# Nanobody variants against ribosomal silencing factor RsfS

Target, RsfS from Alphaproteobacteria: MPKKKLITIIKDCLEEMKAQDTVILDIKDKSSIADYMVVSSGTSTRHVSSIADKIQRTLKTSSCKNIKVEGLQNCDWVLIDALDVIVNIFKPEVREFYMIEKIWSENLVLDTKKSLGT

Starting nanobody, numbered sequentially along the chain: EVQLVESGGGLVQAGGSLRLFCAASGFTGRVLSTSWLRQAPGKRREWVALILGERITIYADSVKDRFTISRDNAKNTVSLQMNSLKPEDTAIYFCARVSLEYRGGESDLGDYWGQGTQVTVSS

Folding the sequences together gives this model.
């Protein structure tokens, strides 16, 4: 029953689970690997785990068969690869530390004045 | 102790190919992301490619369709296949890795750098 788009299903899961600060990036023109990159936060490792579990269970009932998940052991950063949609769920301090949405949404050229500290 | 070693650089004619390798040791957790960066003389360092997880790759526009990043989990290495090389690809190439485990500090994206490997493309 493919009446709902995958991105909408994932967005609904995030809202239901009270995920925080969700950013959805349209990467269709930037990469052939997926249509969307999603970055969101849980408030704790338990919350991150619960969000990831909800997404996995919901996608399974929606006949999405090729889901791969990484990072469940620690739940500091969980990656859900649902082929057309890539989901990153972070604890907030880990998200700030890696700044992954900046990498995906900005120029990939680093300012050498800040990173020339070797 | 965390160590990254780049290798595979050298001198190549324009239109040629090289394969760079990034080997890591001393990481205690699973490495989720690896980036390649480069710095030409007199220029700022720029990102070239990123691999996140098993298959998620992003490339700078200047190298898209010419470079391929890939990961070998068994050897804990990441490689950068560089095809159709141009003189403007001449640079020192660095790899950087990010661990899944929290390491503290603001600098983890850049704290795990190798010494770099020189790539020179002659016209």
């Amino acid at each position: 029953m493919p009446k709902k788009k995958l991105i909408t299903i994932i967005k609904d899961c995030l809202e239901e689970m009270k995920a925080q600060d969700t950013v959805i990036l349209d990467i269709k023109d930037k990469s052939s690997i997926a249509d969307y990159m999603v970055v969101s936060s849980g408030t704790s490792t338990r919350h991150v785990s619960s969000i990831a579990d909800k997404i996995q269970r919901t996608l399974k009932t929606s006949s999405c068969k090729n889901i791969k998940v990484e990072g469940l052991q620690n739940c500091d950063w969980v990656l859900i690869d649902a082929l057309d949609v890539i989901v990153n769920i972070f604890k907030p301090e880990v998200r700030e530390f890696y700044m992954i949405e900046k990498i995906w949404s900005e120029n990939l050229v680093l300012d050498t004045k800040k990173s020339l500290g070797t | 102790e965390v160590q990254l070693v780049e290798s595979g650089g050298g001198l190549v004619q324009a239109g040629g190919s090289l394969r760079l390798f990034c080997a890591a040791s001393g990481f205690t957790g699973r490495v989720l992301s690896t980036s390649w960066l480069r710095q030409a003389p007199g220029k700022r360092r720029e990102w070239v490619a990123l691999i996140l997880g098993e298959r998620i790759t992003i490339y700078a526009d200047s190298v898209k369709d010419r470079f391929t990043i890939s990961r070998d989990n068994a050897k804990n290495t990441v490689s950068l296949q560089m095809n159709s090389l141009k003189p403007e690809d001449t640079a020192i190439y660095f790899c950087a890795r990010v661990s899944l485990e929290y390491r503290g500090g603001e600098s983890d994206l850049g704290d795990y750098w190798g010494q770099g490997t020189q790539v020179t493309v002659s016209s």

Every structure and outcome here is a computed prediction, and no binding has been measured.

## The binder's CDR2 and CDR3

Step 1 makes the binder substitution p.Leu52Lys in CDR2, which underperforms the starting design in silico. Neither version is placed on the target with confidence, so contacts cannot explain the result. The start remains the reference, meaning the best design so far, on which each step builds.

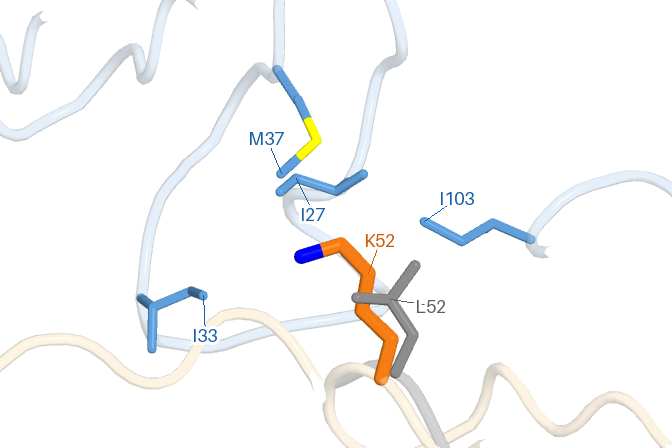
The p.Leu52Lys site with target Ile27, Ile33, Met37 and Ile103, the old binder overlaid on the new pose (old side chain gray, new orange, target residues blue). Here and below, any dashes link polar atoms that lie close in one sampled model; the description keeps to bonds found in a majority of the models.

Step 2 pairs p.Arg55Ser in CDR2 with p.Glu106Ser in CDR3 and also underperforms. Two charged side chains become small and neutral, but with no reliable pose and both changed together, the cost cannot be assigned.

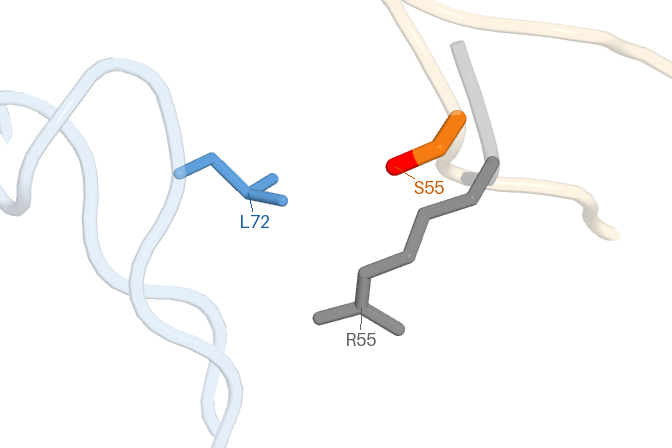
The p.Arg55Ser site with target Leu72, the old binder overlaid on the new pose.

In step 3, p.Leu52Ser underperforms the reference. Placement is still uncertain. Both a charged and a small polar replacement trail leucine, which suggests that its hydrophobic side chain is useful.

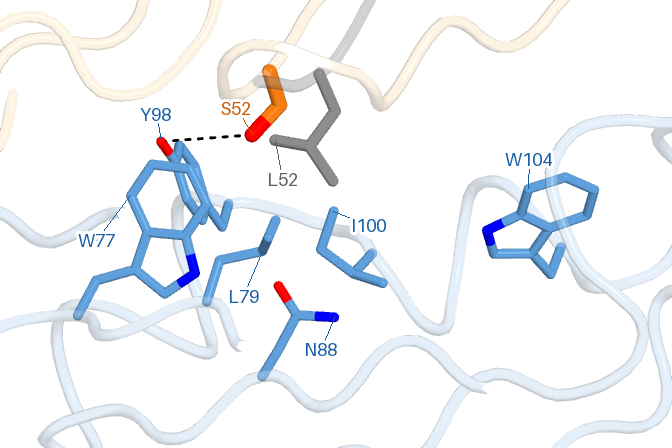
The p.Leu52Ser site among target residues including Trp77, Leu79 and Tyr98.

Step 4 tests p.Arg55Ser alone, and it too underperforms. Replacing this arginine is therefore costly by itself, although there are no trustworthy contacts to show why.

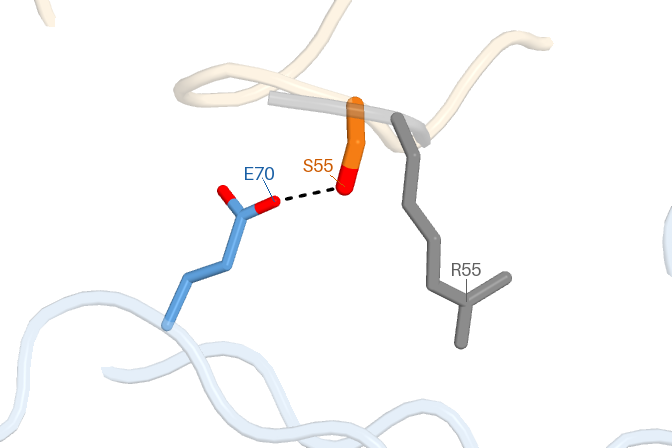
The p.Arg55Ser site with target Glu70, the old binder overlaid on the new pose.

## CDR1, CDR3 and the target's Gly71–Asp76 loop

Step 5, p.Arg30Ser in CDR1, outperforms the start in silico and becomes the reference. The binder now has a credible pose, with its Ser30 just grazing target Gly71 and Asn74. Since serine contributes so little contact, the benefit probably comes from removing arginine's bulk or charge.

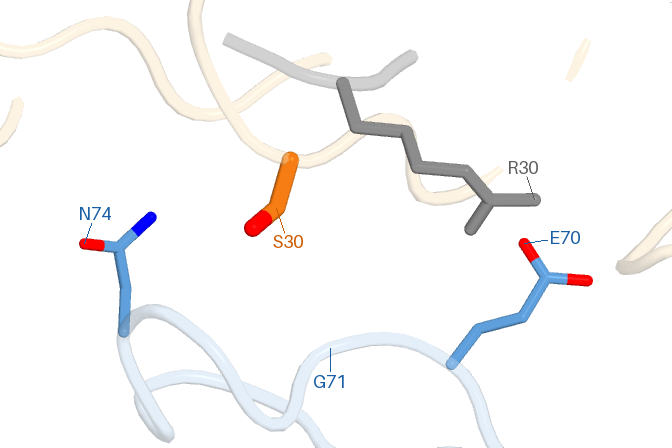
The p.Arg30Ser site with target Glu70, Gly71 and Asn74.

Step 6 introduces p.Leu100Asp in CDR3, which outperforms the reference and is carried forward. Binder Leu100 rests against target Asp76. In a shifted pose, Asp100 instead lies along target Gly71, Gly71's downstream neighbor Gln73, and Asn74. It hydrogen-bonds to the target backbone at Leu72, Gln73 and Asn74, and to the Asn74 side chain. A carboxylate can accept hydrogen bonds from a loop's exposed amides, as leucine cannot, which plausibly explains the gain.

Elsewhere, binder Ser30 gains a hydrogen bond to target Glu70, and binder Ile56 meets target Ile33. Losses include the salt bridge from binder Arg71 to target Glu70.

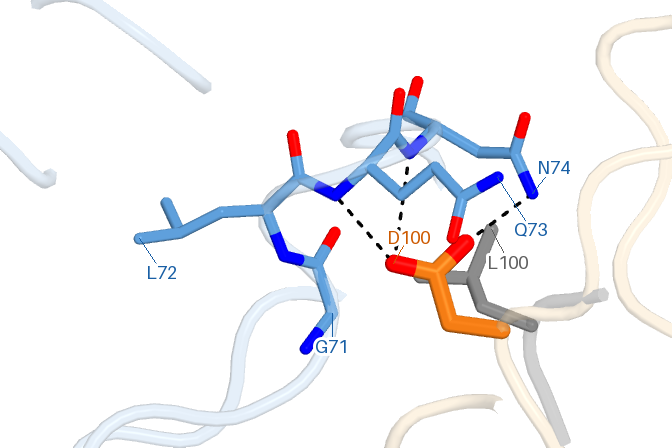
The p.Leu100Asp site with target Gly71 through Asn74, the old binder overlaid on the new pose.

With p.Asp100Glu and p.Asp108Tyr, both in CDR3, step 7 outperforms the reference and replaces it. The longer Glu100 keeps the hydrogen bonds to the backbone of target Gln73 and Asn74 but gives up the other two. Binder Asp108 bonds through its backbone to target Asp76, yet brings two negative charges close, whereas Tyr108 only brushes target Asn74. Binder Ser107 gains packing and a hydrogen bond at target Gln73, while binder Ser30 loses its bond to target Glu70. Relief of charge repulsion is a reasonable explanation, but neither substitution is tested alone.

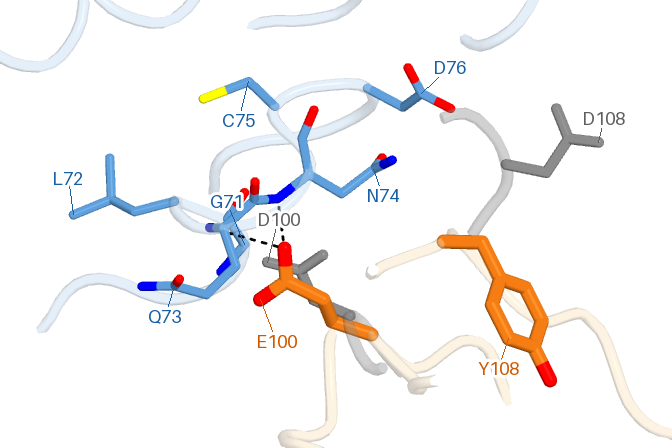
The p.Asp100Glu and p.Asp108Tyr sites with target Gly71 through Asp76.

## The target's hydrophobic surface

Step 8 combines p.Tyr59His in CDR2 with p.Val98Met in CDR3 and underperforms by a wide margin. Binder Tyr59 shares a main-chain hydrogen bond with target Lys30, but His59 holds no lasting contact. Met98 sits against target Trp77 and Tyr98, as valine does. The pose moves, breaking the salt bridge from binder Asp61 to target Lys30 and both CDR3 hydrogen bonds to target Gln73. Either substitution, or both, could be responsible.

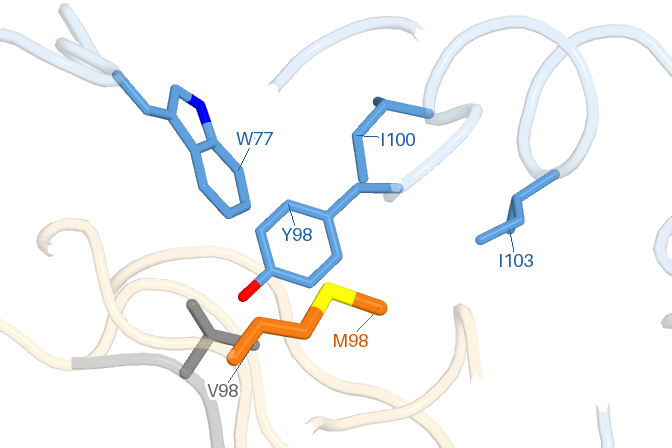
The p.Val98Met site with target Trp77, Tyr98, Ile100 and Ile103.

In step 9, p.Leu50Phe in CDR2 greatly underperforms the reference. Both side chains contact target Ile103, but the larger ring seems to displace the binder. Despite some new contacts, binder Asp61 loses its salt bridge to target Lys30, and binder Ser107 leaves target Gln73.

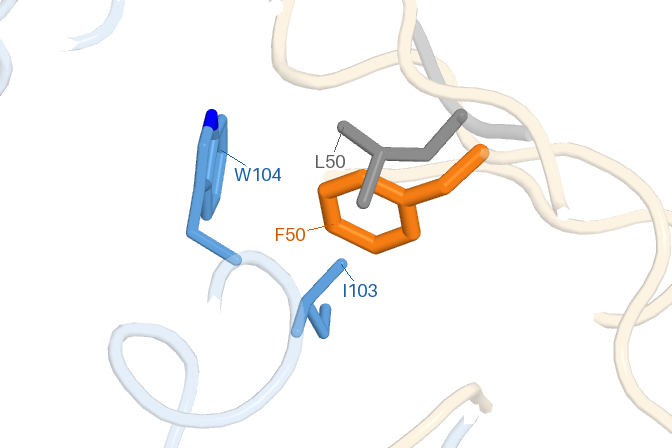
The p.Leu50Phe site with target Ile103 and Trp104.

## Around target Asp81 and Gln73

Step 10, p.Val31Lys in CDR1 with p.Arg55Ile in CDR2, underperforms heavily in silico. In the reference, binder Val31 scarcely reaches target Glu70. Binder Arg55 lies against target Asp81 and Leu83, forming a salt bridge with the first and a hydrogen bond to the backbone of the second. The variant cannot be placed reliably. Isoleucine can make neither polar interaction, a likely cause, though the new lysine may contribute.

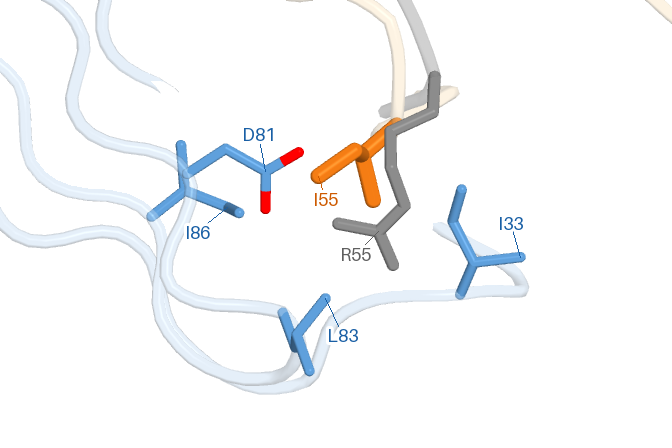
The p.Arg55Ile site with target Ile33, Asp81, Leu83 and Ile86, the variant overlaid on the earlier pose.

Step 11 makes p.Ser107Ala in CDR3, which performs on a par with the reference and is not kept. Serine hydrogen-bonds to the backbone of target Gln73 and Asn74. Alanine still touches both and bonds to Asn74 through its own backbone, while binder Ser30 regains its bond to target Glu70. The hydroxyl appears dispensable, or its loss is offset.

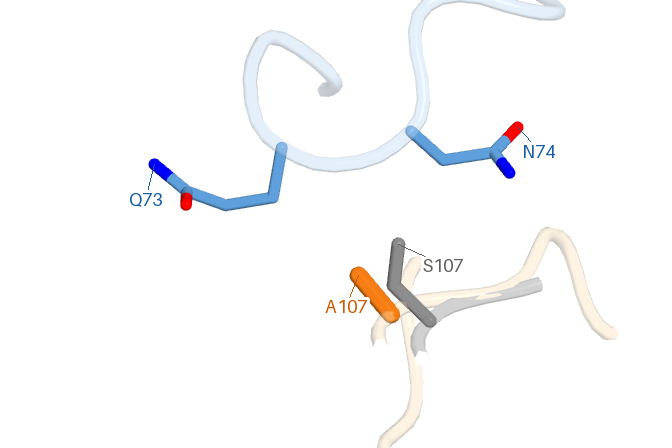
The p.Ser107Ala site with target Gln73 and Asn74.

In step 12, p.Arg55Trp underperforms severely. Tryptophan makes only glancing contact with target Ile33 and Asp81, and arginine's salt bridge and hydrogen bond are gone. Bulk apparently cannot replace a flexible, positively charged side chain here.

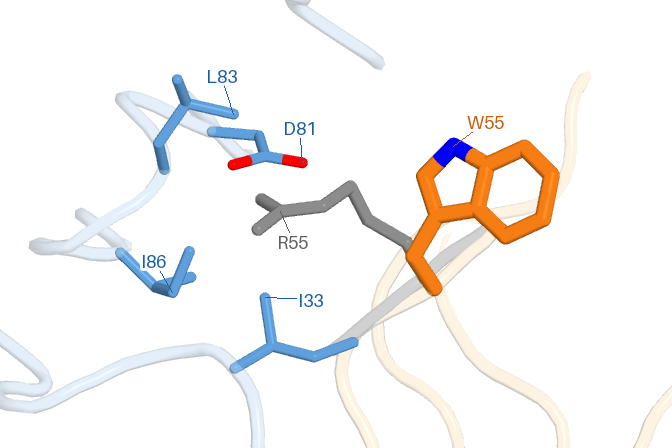
The p.Arg55Trp site with target Ile33, Asp81, Leu83 and Ile86.

Step 13 joins p.Val31Leu to p.Arg55Asp and falls far below the reference in silico. No dependable pose remains. Aspartate would put a negative charge near target Asp81 in place of a salt bridge, which may explain the loss, but its effect is not separated from that of binder Leu31.

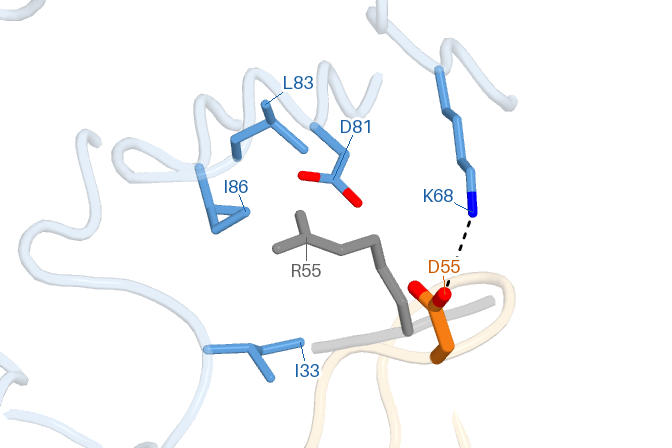
The p.Arg55Asp site among target residues including Lys68, Asp81 and Leu83.

## CDR3 and the target loop at Asn74

Step 14, p.Glu100Lys, underperforms the reference. Where glutamate bonds to the backbone of target Gln73 and Asn74, lysine moves to another site, forming a salt bridge with target Glu96 and a main-chain hydrogen bond with target Phe97. Binder Ser107 also loses target Gln73 in the shifted pose. The new contacts seem not to repay these losses.

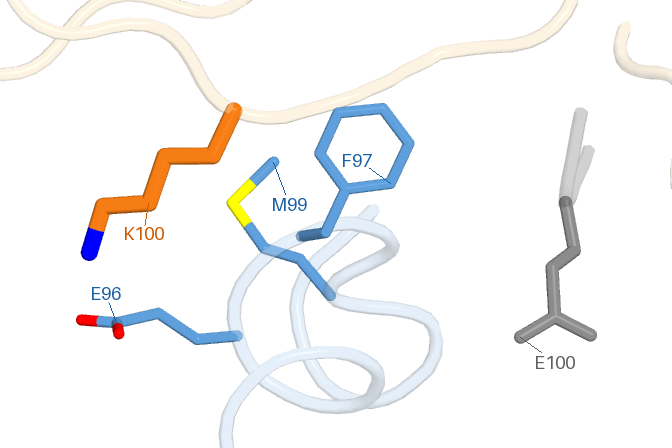
The p.Glu100Lys site with target Glu96, Phe97 and Met99, the old binder overlaid on the new pose.

In step 15, p.Glu100His underperforms by a large margin. Histidine touches target Asn74 and hydrogen-bonds to target Asp76, but the binder shifts, losing the bonds from position 100 to the loop backbone and from its Ser107 to target Gln73. Together with the leucine and lysine results, this points to a preference for a carboxylate. The contacts do not explain why histidine fares worse than lysine.

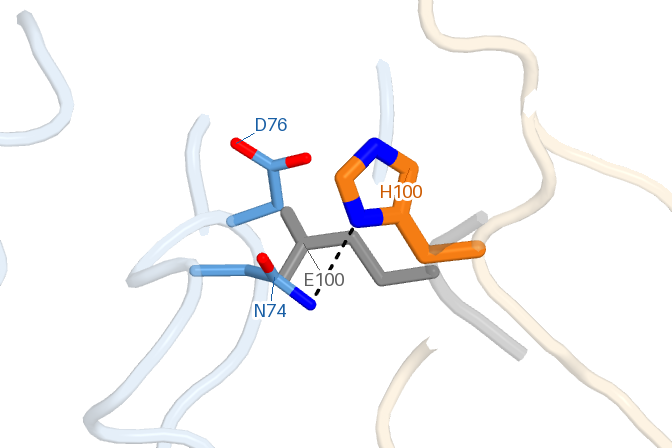
The p.Glu100His site with target Asn74 and Asp76, the old binder overlaid on the new pose.

## CDR2 and the target's strands

Step 16 repeats p.Arg55Ser on the current reference, and this time it underperforms drastically. Serine is too short and lacks the charge to reproduce arginine's contacts with target Asp81 and Leu83, and the placement becomes uncertain. The penalty exceeds that of step 4, perhaps because there is now a defined interface to lose.

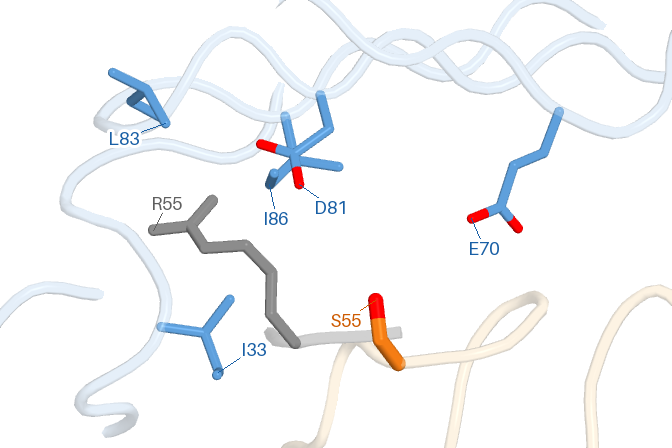
The p.Arg55Ser site among target residues including Asp81, Leu83 and Ile86.

Step 17 makes p.Leu52Phe, which strongly underperforms in silico. Leucine nestles against target Trp77 and Leu79, whereas phenylalanine contacts target Met37, Trp77 and Ile100 in a shifted pose. CDR3 loses contacts with target Gln73 and Asn74. As in step 9, an aromatic ring in CDR2 appears to disturb the fit elsewhere.

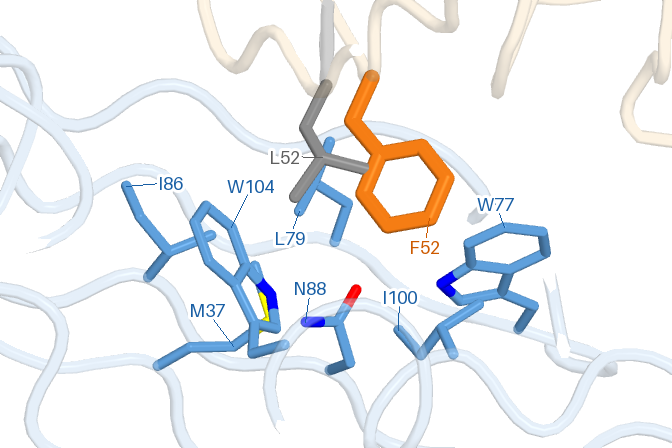
The p.Leu52Phe site among target residues including Met37, Trp77, Leu79 and Ile100.

## The whole interface

The best design is that of step 7, carrying p.Arg30Ser, p.Leu100Glu and p.Asp108Tyr relative to the start. It far outperforms the start in silico, and its interface is predicted with moderate confidence.

Final sequence: EVQLVESGGGLVQAGGSLRLFCAASGFTGSVLSTSWLRQAPGKRREWVALILGERITIYADSVKDRFTISRDNAKNTVSLQMNSLKPEDTAIYFCARVSEEYRGGESYLGDYWGQGTQVTVSS

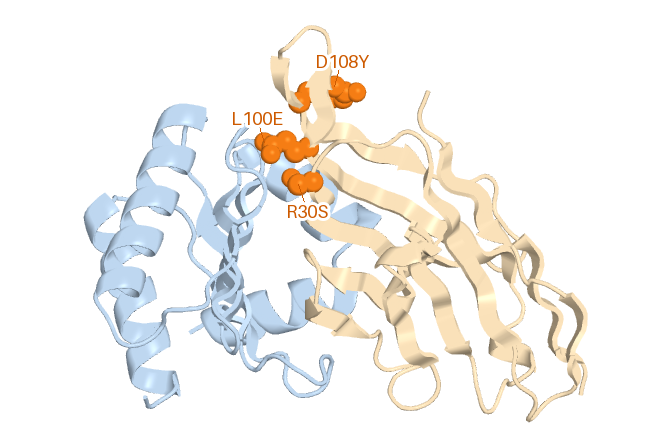
The final complex, with the target pale blue, the binder pale orange and the side chains that differ from the start as orange spheres.

The predictions favor a binder with two polar anchors: a carboxylate at position 100 for the backbone of target Gln73 and Asn74, and arginine at 55 for target Asp81 and Leu83. They also favor aliphatic side chains on the hydrophobic surface, with binder Leu50 on target Ile103 and binder Leu52 on target Trp77 and Leu79. Binder Ile56 and Val98 add packing, and binder Tyr59 and Asp61 hold target Lys30, though none of these four is tested alone.

Serine is preferred to arginine at binder position 30, and either serine or alanine suits 107. A neutral residue at 108 may help by avoiding repulsion from target Asp76. The predictions disfavor phenylalanine at binder positions 50 and 52, lysine or serine at 52, leucine, lysine or histidine at 100, and every tested replacement of Arg55.